Interviewer: The starting design is a 63-residue minibinder: LRLLTEEEQAKISDDPEERFYSLFENYEKLRAAGLLTEEIKEEKARQAERGWERLQAAREAAQ

Its target is a MutS-like protein from Agaricales, possibly a single domain: MSQRQLLPIIVAQYHLDGHYKGPKYKHWSIVVLVSRTKAYIYEVQGAINTFTYAPTLITDFEQSVNLQGGYLVGHISPAKLGWLSEQLADVEVKKYDGEWDCQSWVMDALRVLKDSGVGIITSDIGRGHIISELREELERWDLGEDIVHERLFPESK

The two are predicted to dock like this:
């Protein structure tokens, strides 16, 4: 049976220098991959008093500053990309809450998407599971072997 | 700032991957400006489906 590739959805992680939660704490984003290089990035940026929703479209995902891999959480059809953009724009962005940050936004966003019933999120989205999978993806990233965007788009050269 | 037609999108690049990716640059600008209507959302969904089909066909031909 011929199967057309849907667009992969990953949680990407990024190194943070000098973060108050320690040097191993990561920034997270939700990424929809068009290819190894072209992607839609959905995230919050800023600090406790300035967090803002900052969706970005990029052409050089594989060269993103501080990128350290990502974990595949689902797939989306092209017809749903507008819907996805609107759902993520409506996820609450908190300020002045010491228990909430960029990782919390990603967890809230994944919950919204999974609870929608559209079926685009197929992974277990428990925070401990995501952290565990991202640790394995960090190892792949550090070795330069079997990294997520190359694994998802083989034959790119 | 307005919805681009498929013809205007096609002039952005000869590369089907860039054409598909660029569809959502226009959409995101419209969304951020509060200019999305149901008609615009429906047309972008159709453009995305057609653009993705073209990109997948190009990828299959290259295999």
């Amino acid at each position: 049976m011929s199967q057309r590739q849907l667009l992969p959805i990953i949680v990407a992680q990024y190194h943070l220098d000098g973060h108050y939660k320690g040097p191993k704490y990561k920034h997270w984003s939700i990424v929809v991959l068009v290819s190894r290089t072209k992607a839609y990035i959905y995230e919050v940026q800023g600090a406790i008093n300035t967090f803002t929703y900052a969706p970005t479209l990029i052409t050089d995902f594989e060269q993103s500053v501080n990128l350290q891999g990502g974990y595949l959480v689902g797939h989306i059809s092209p017809a749903k990309l507008g819907w996805l953009s609107e759902q993520l724009a409506d996820v609450e962005v908190k300020k002045y809450d010491g228990e909430w940050d960029c990782q919390s936004w990603v967890m809230d966003a994944l919950r919204v998407l999974k609870d929608s019933g559209v079926g685009i999120i197929t992974s277990d989205i428990g925070r401990g599971h995501i952290i565990s999978e991202l640790r394995e993806e960090l190892e792949r990233w550090d070795l330069g072997e079997d990294i997520v965007h190359e694994r998802l788009f083989p034959e790119s050269k | 700032l307005r919805l681009l037609t498929e013809e205007e999108q096609a002039k952005i690049s000869d590369d089907p991957e860039e054409r598909f990716y660029s569809l959502f640059e226009n959409y995101e600008k419209l969304r951020a400006a509060g200019l999305l209507t149901e008609e615009i959302k429906e047309e972008k969904a159709r453009q995305a489906e057609r653009g993705w089909e073209r990109l997948q066909a190009a990828r299959e031909a290259a295999q």

How does the binder sit?

Designer: All structures and outcomes here are computed predictions, not measurements, and real binding may differ. The binder uses its second and third helices. Its Phe20 and Trp52 share a nonpolar patch around target Leu7 and Pro78, while its Tyr21 and Phe24 meet target Tyr40. Polar contacts reach target Lys38, Ser85 and Glu86. Each trial is compared with the reference, the best design so far.

Interviewer: What happens with the binder mutations p.Tyr27Gln and p.Gln56Asn?

Designer: Binder Tyr27 rests on target Gly82 and hydrogen-bonds to Glu86; binder Gln56 grazes target Arg4 and Gln5. The pair ranks far worse, with no reliable placement. Losing the ring that covers the glycine may matter, but neither mutation is isolated.

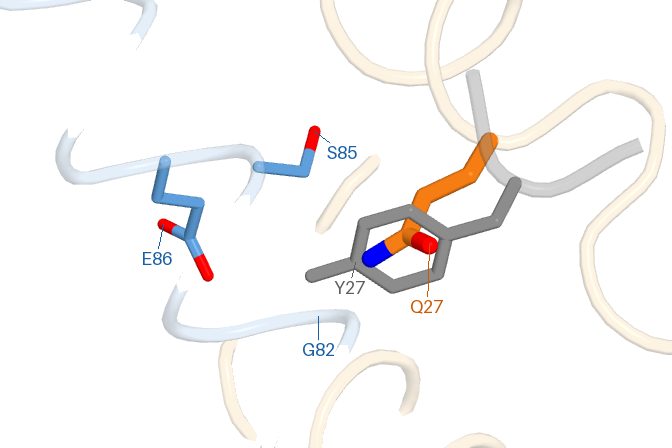
Binder p.Tyr27Gln overlaid on the earlier pose, with the old side chain gray, the new orange, and target Gly82, Ser85 and Glu86 blue. Here and below, any dashes link polar atoms that lie close in one sampled model; the text counts only contacts that most of the models share.

Interviewer: And p.Gln9Phe with p.Tyr21Met?

Designer: Binder Gln9 has no lasting target contact. Binder Tyr21 lies against target Lys38, Tyr40 and Leu57 through Thr59, hydrogen-bonding to the Leu57 and Ile58 backbone. Predicted affinity increases, and this becomes the reference. Methionine gives up those bonds but reaches target Val34 and Ala39, and binder Trp52 also gains Val34. A flexible, nonpolar chain may fit better here, though either mutation could contribute.

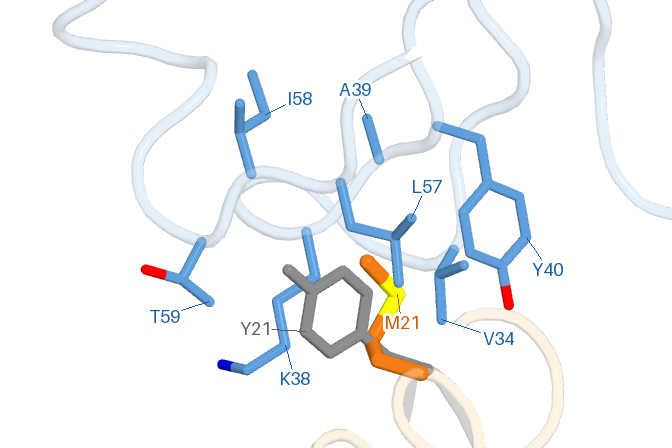
Binder p.Tyr21Met with target Val34, Lys38, Ala39, Tyr40 and Leu57.

Interviewer: How does p.Arg59Met fare?

Designer: Binder Arg59 hydrogen-bonds to the backbone of target Val34. The mutation comes out behind in the prediction. Methionine touches target Ser35 but cannot donate that bond, which probably explains the cost.

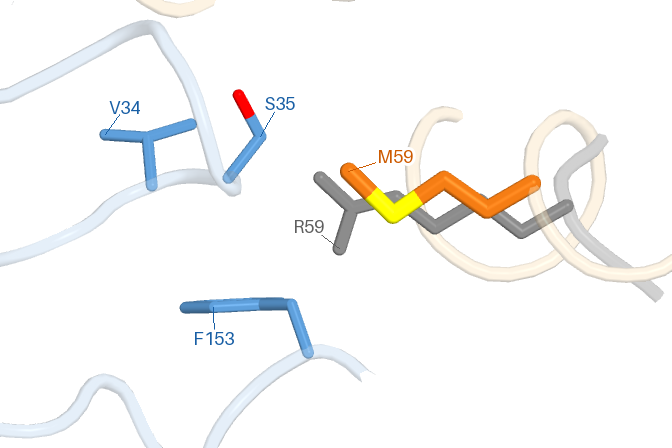
Binder p.Arg59Met with target Val34, Ser35 and Phe153.

Interviewer: What about p.Phe24Ser with p.Ala45Ser?

Designer: Binder Phe24 nestles among target Tyr40, Tyr42, Leu81 and Ser85; binder Ala45 meets target Ala79. The pair is predicted to be strongly deleterious, leaving the pose uncertain. Small polar groups probably suit these largely nonpolar contacts poorly.

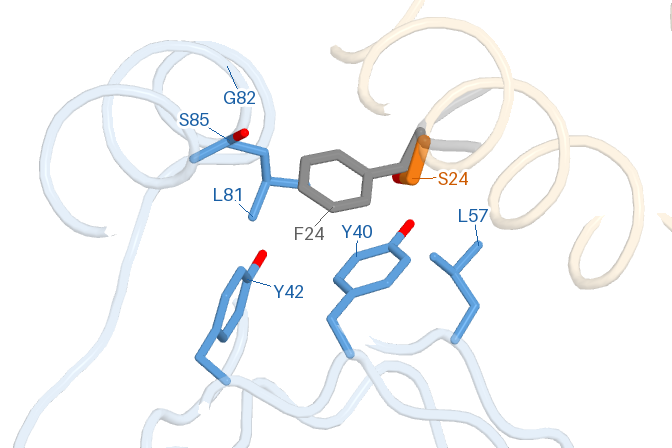
Binder p.Phe24Ser overlaid on the earlier pose, with target Tyr40, Tyr42 and Leu81.

Interviewer: And p.Phe24Ala alone, removing the ring beside those target tyrosines?

Designer: It ranks far worse, again without a dependable pose. Alanine is nonpolar and favors helices, so the missing bulk of the ring is the likely problem.

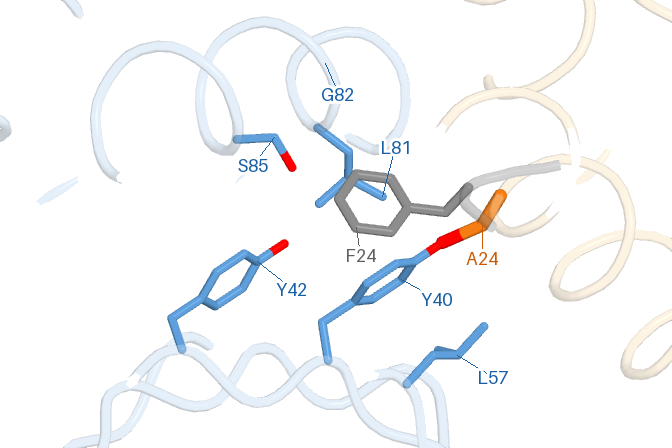
Binder p.Phe24Ala with target Tyr40, Tyr42 and Leu81.

Interviewer: What does p.Glu49Ser do?

Designer: Binder Glu49 leans on target Ala79. The change is predicted to be neutral, and the reference stays. Serine only brushes target Pro78 and Ala79, suggesting that neither glutamate's length nor its charge is essential.

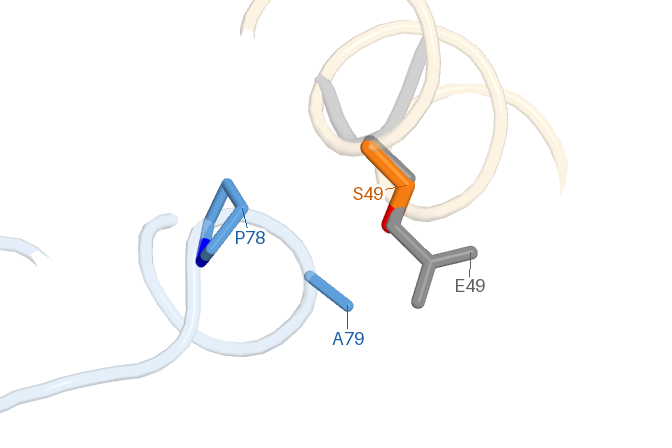
Binder p.Glu49Ser with target Pro78 and Ala79.

Interviewer: And p.Glu60Asp?

Designer: Binder Glu60 forms a salt bridge with target Arg4. The variant ranks about the same and is not kept. Aspartate preserves the bridge, so a shorter acid apparently suffices.

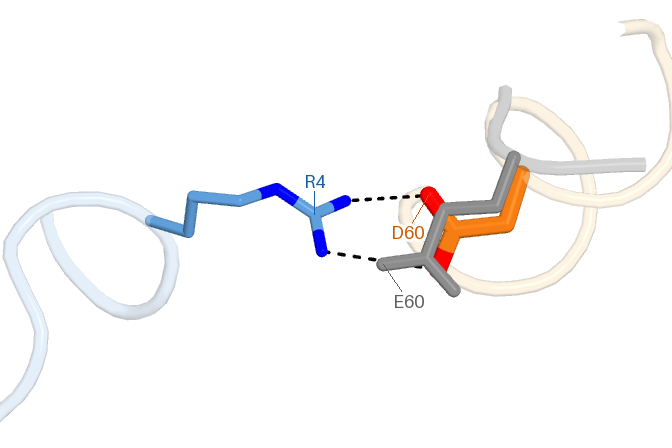
Binder p.Glu60Asp with target Arg4.

Interviewer: How about p.Glu28Asn?

Designer: Binder Glu28 hydrogen-bonds to target Ser85. Predicted affinity decreases sharply, and no trustworthy pose emerges. Asparagine is shorter and uncharged, so it may miss the serine, although one bond hardly explains so large an effect.

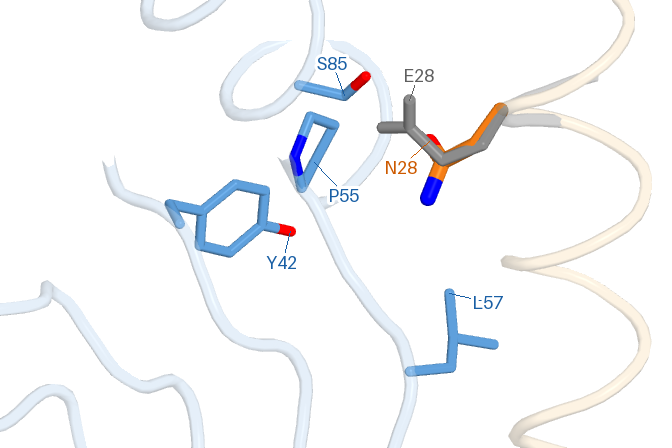
Binder p.Glu28Asn overlaid on the earlier pose, with target Tyr42, Leu57 and Ser85.

Interviewer: What follows from p.Glu17Asp?

Designer: Binder Glu17 makes a salt bridge with target Lys38 and a hydrogen bond to Ser35. The mutation is predicted to impair binding. The bridge survives, but the serine bond goes, as do bonds from binder Tyr27 and Trp52 to the target backbone. The shorter reach may shift the binder's seating.

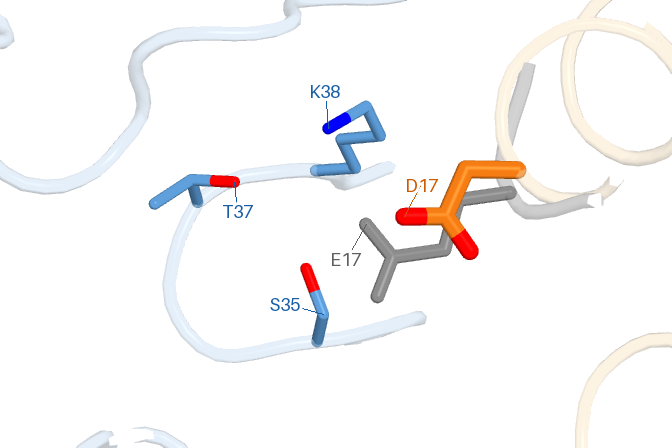
Binder p.Glu17Asp with target Ser35, Thr37 and Lys38.

Interviewer: And p.Phe20Thr with p.Ala45Leu?

Designer: Binder Phe20 sits among target Leu7, Val34, Tyr40, Pro78 and Leu81; binder Ala45 faces target Ala79. This trial comes out far behind in the prediction, with no reliable docking. Threonine may leave a gap, leucine may crowd its site, or both.

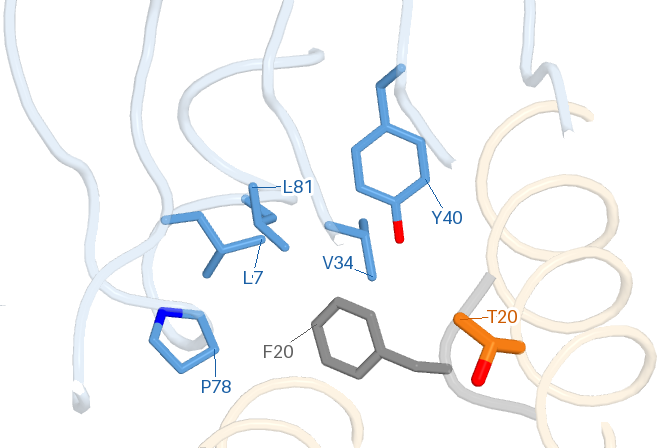
Binder p.Phe20Thr overlaid on the earlier pose, with target Leu7, Val34, Tyr40, Pro78 and Leu81.

Interviewer: What about p.Phe20Leu alone, in that same target patch?

Designer: It ranks far worse. Leucine keeps a backbone hydrogen bond to target Tyr40 but loses the ring's packing, and binder Trp52 loses target Val34. Being nonpolar seems insufficient without the ring's size and flat shape.

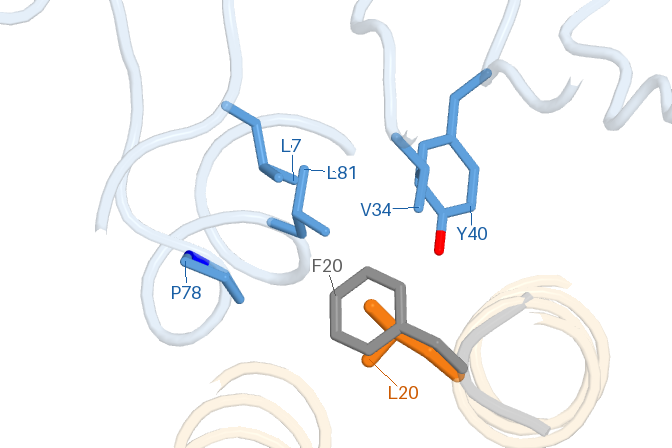
Binder p.Phe20Leu with target Leu7, Val34, Tyr40, Pro78 and Leu81.

Interviewer: How do p.Met21Tyr and p.Glu49Leu fare together?

Designer: Binder Met21 touches target Val34, Lys38, Ala39, Tyr40 and Leu57; binder Glu49 touches target Ala79. Predicted affinity decreases. Tyrosine regains its bonds to the target Leu57 and Ile58 backbone but leaves Val34 and Ala39, while leucine adds target Pro78. This fits a preference for methionine, though leucine could share the blame.

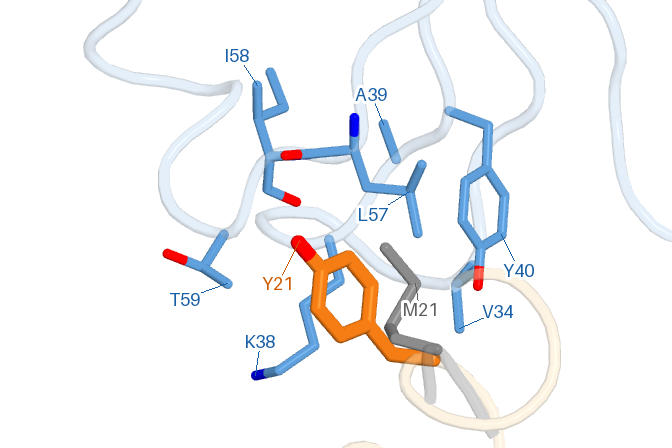
Binder p.Met21Tyr with target Val34, Ala39, Tyr40, Leu57 and Ile58.

Interviewer: And p.Glu18Gly with p.Arg31Gly?

Designer: Binder Glu18 skims target Lys38. Binder Arg31 hydrogen-bonds to target Ser85 and lies along Glu86 and Ala89. The pair is predicted to impair binding severely, and its placement is unresolved. The glycines remove those side chains and may also loosen the second helix.

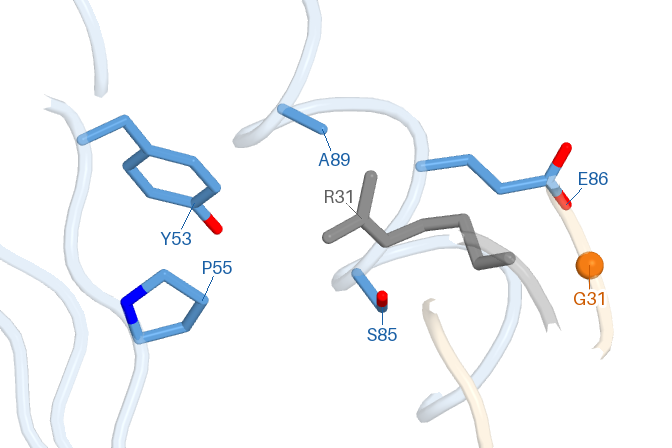
Binder p.Arg31Gly overlaid on the earlier pose, with target Ser85, Glu86 and Ala89.

Interviewer: What does p.Leu55Ile do?

Designer: Binder Leu55 only grazes target Val34. The variant ranks better and becomes the reference. Isoleucine's contact is just as faint, and hydrogen bonds from binder Glu17, Tyr27 and Arg31 to target Ser35, Gly82 and Ser85, respectively, disappear. The contacts do not explain the gain.

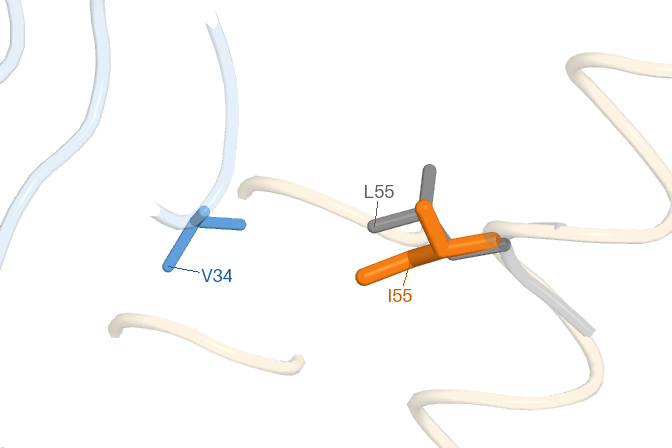
Binder p.Leu55Ile with target Val34.

Interviewer: What about p.Leu36Tyr with p.Ala62Asp?

Designer: Leu36, in a binder loop, rests against target Glu86; binder Ala62 has no consistent target partner. The pair is predicted to be highly deleterious, with no credible pose. Tyrosine may crowd the loop or aspartate weaken the helix, but the trial cannot separate them.

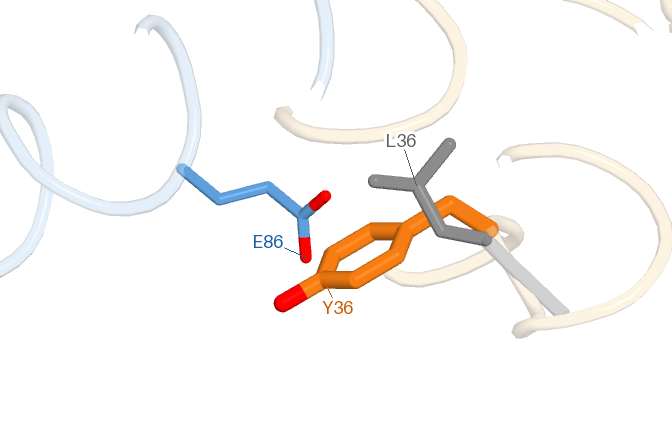
Binder p.Leu36Tyr overlaid on the earlier pose, with target Glu86.

Interviewer: And p.Glu60Gln?

Designer: In this reference, binder Glu60 no longer holds a stable target contact. Predicted affinity is essentially unchanged, so the reference stands. Glutamine just brushes target Ser2, and the charge appears dispensable.

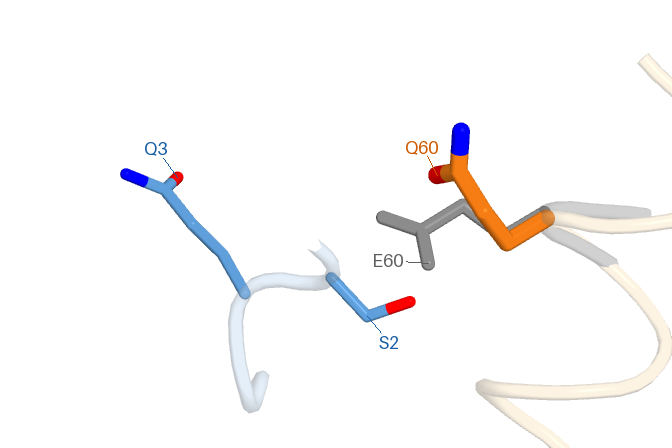
Binder p.Glu60Gln with target Ser2 and Gln3.

Interviewer: How about p.Trp52Asp with p.Gln56Leu?

Designer: Binder Trp52 covers target Leu7, Val34 and Pro78 and hydrogen-bonds to the backbone of target Gln5, a residue binder Gln56 also touches. The pair ranks far worse and cannot be placed with confidence. Swapping a broad ring for a small acid on a nonpolar patch is the likelier cause, though it is not isolated.

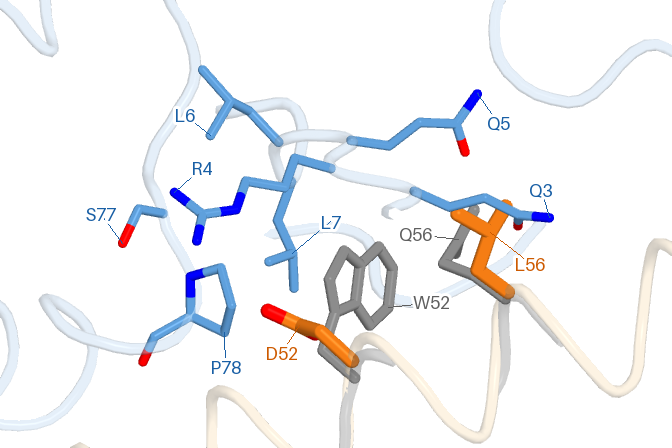
Binder p.Trp52Asp and p.Gln56Leu overlaid on the earlier pose, with target Gln5, Leu7 and Pro78.

Interviewer: Which design is best overall?

Designer: The one carrying p.Gln9Phe, p.Tyr21Met and p.Leu55Ile, which ranks far better than the start and has a confidently predicted interface: LRLLTEEEFAKISDDPEERFMSLFENYEKLRAAGLLTEEIKEEKARQAERGWERIQAAREAAQ

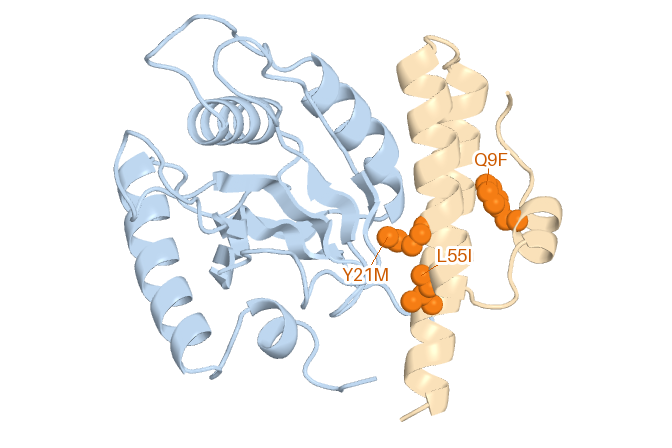
The final complex, with the target pale blue, the binder pale orange and side chains that differ from the start as orange spheres.

Interviewer: What does this target want from a binder?

Designer: The predictions favor aromatic rings at binder positions 20 and 24, against the target surface around Leu7, Val34, Tyr40 and Tyr42. On evidence from paired mutations only, they also favor binder Met21, Tyr27, Arg31 and Trp52. Around that core, they prefer long polar side chains: binder Glu17 for target Lys38, binder Glu28 for target Ser85, and binder Arg59 for the target Val34 backbone. Isoleucine is favored at binder position 55 for unclear reasons, while position 49 tolerates serine and 60 accepts aspartate or glutamine. They disfavor shrinking the core rings, even to leucine at 20, shortening the side chains at 17 and 28, or removing the hydrogen-bond donor at 59.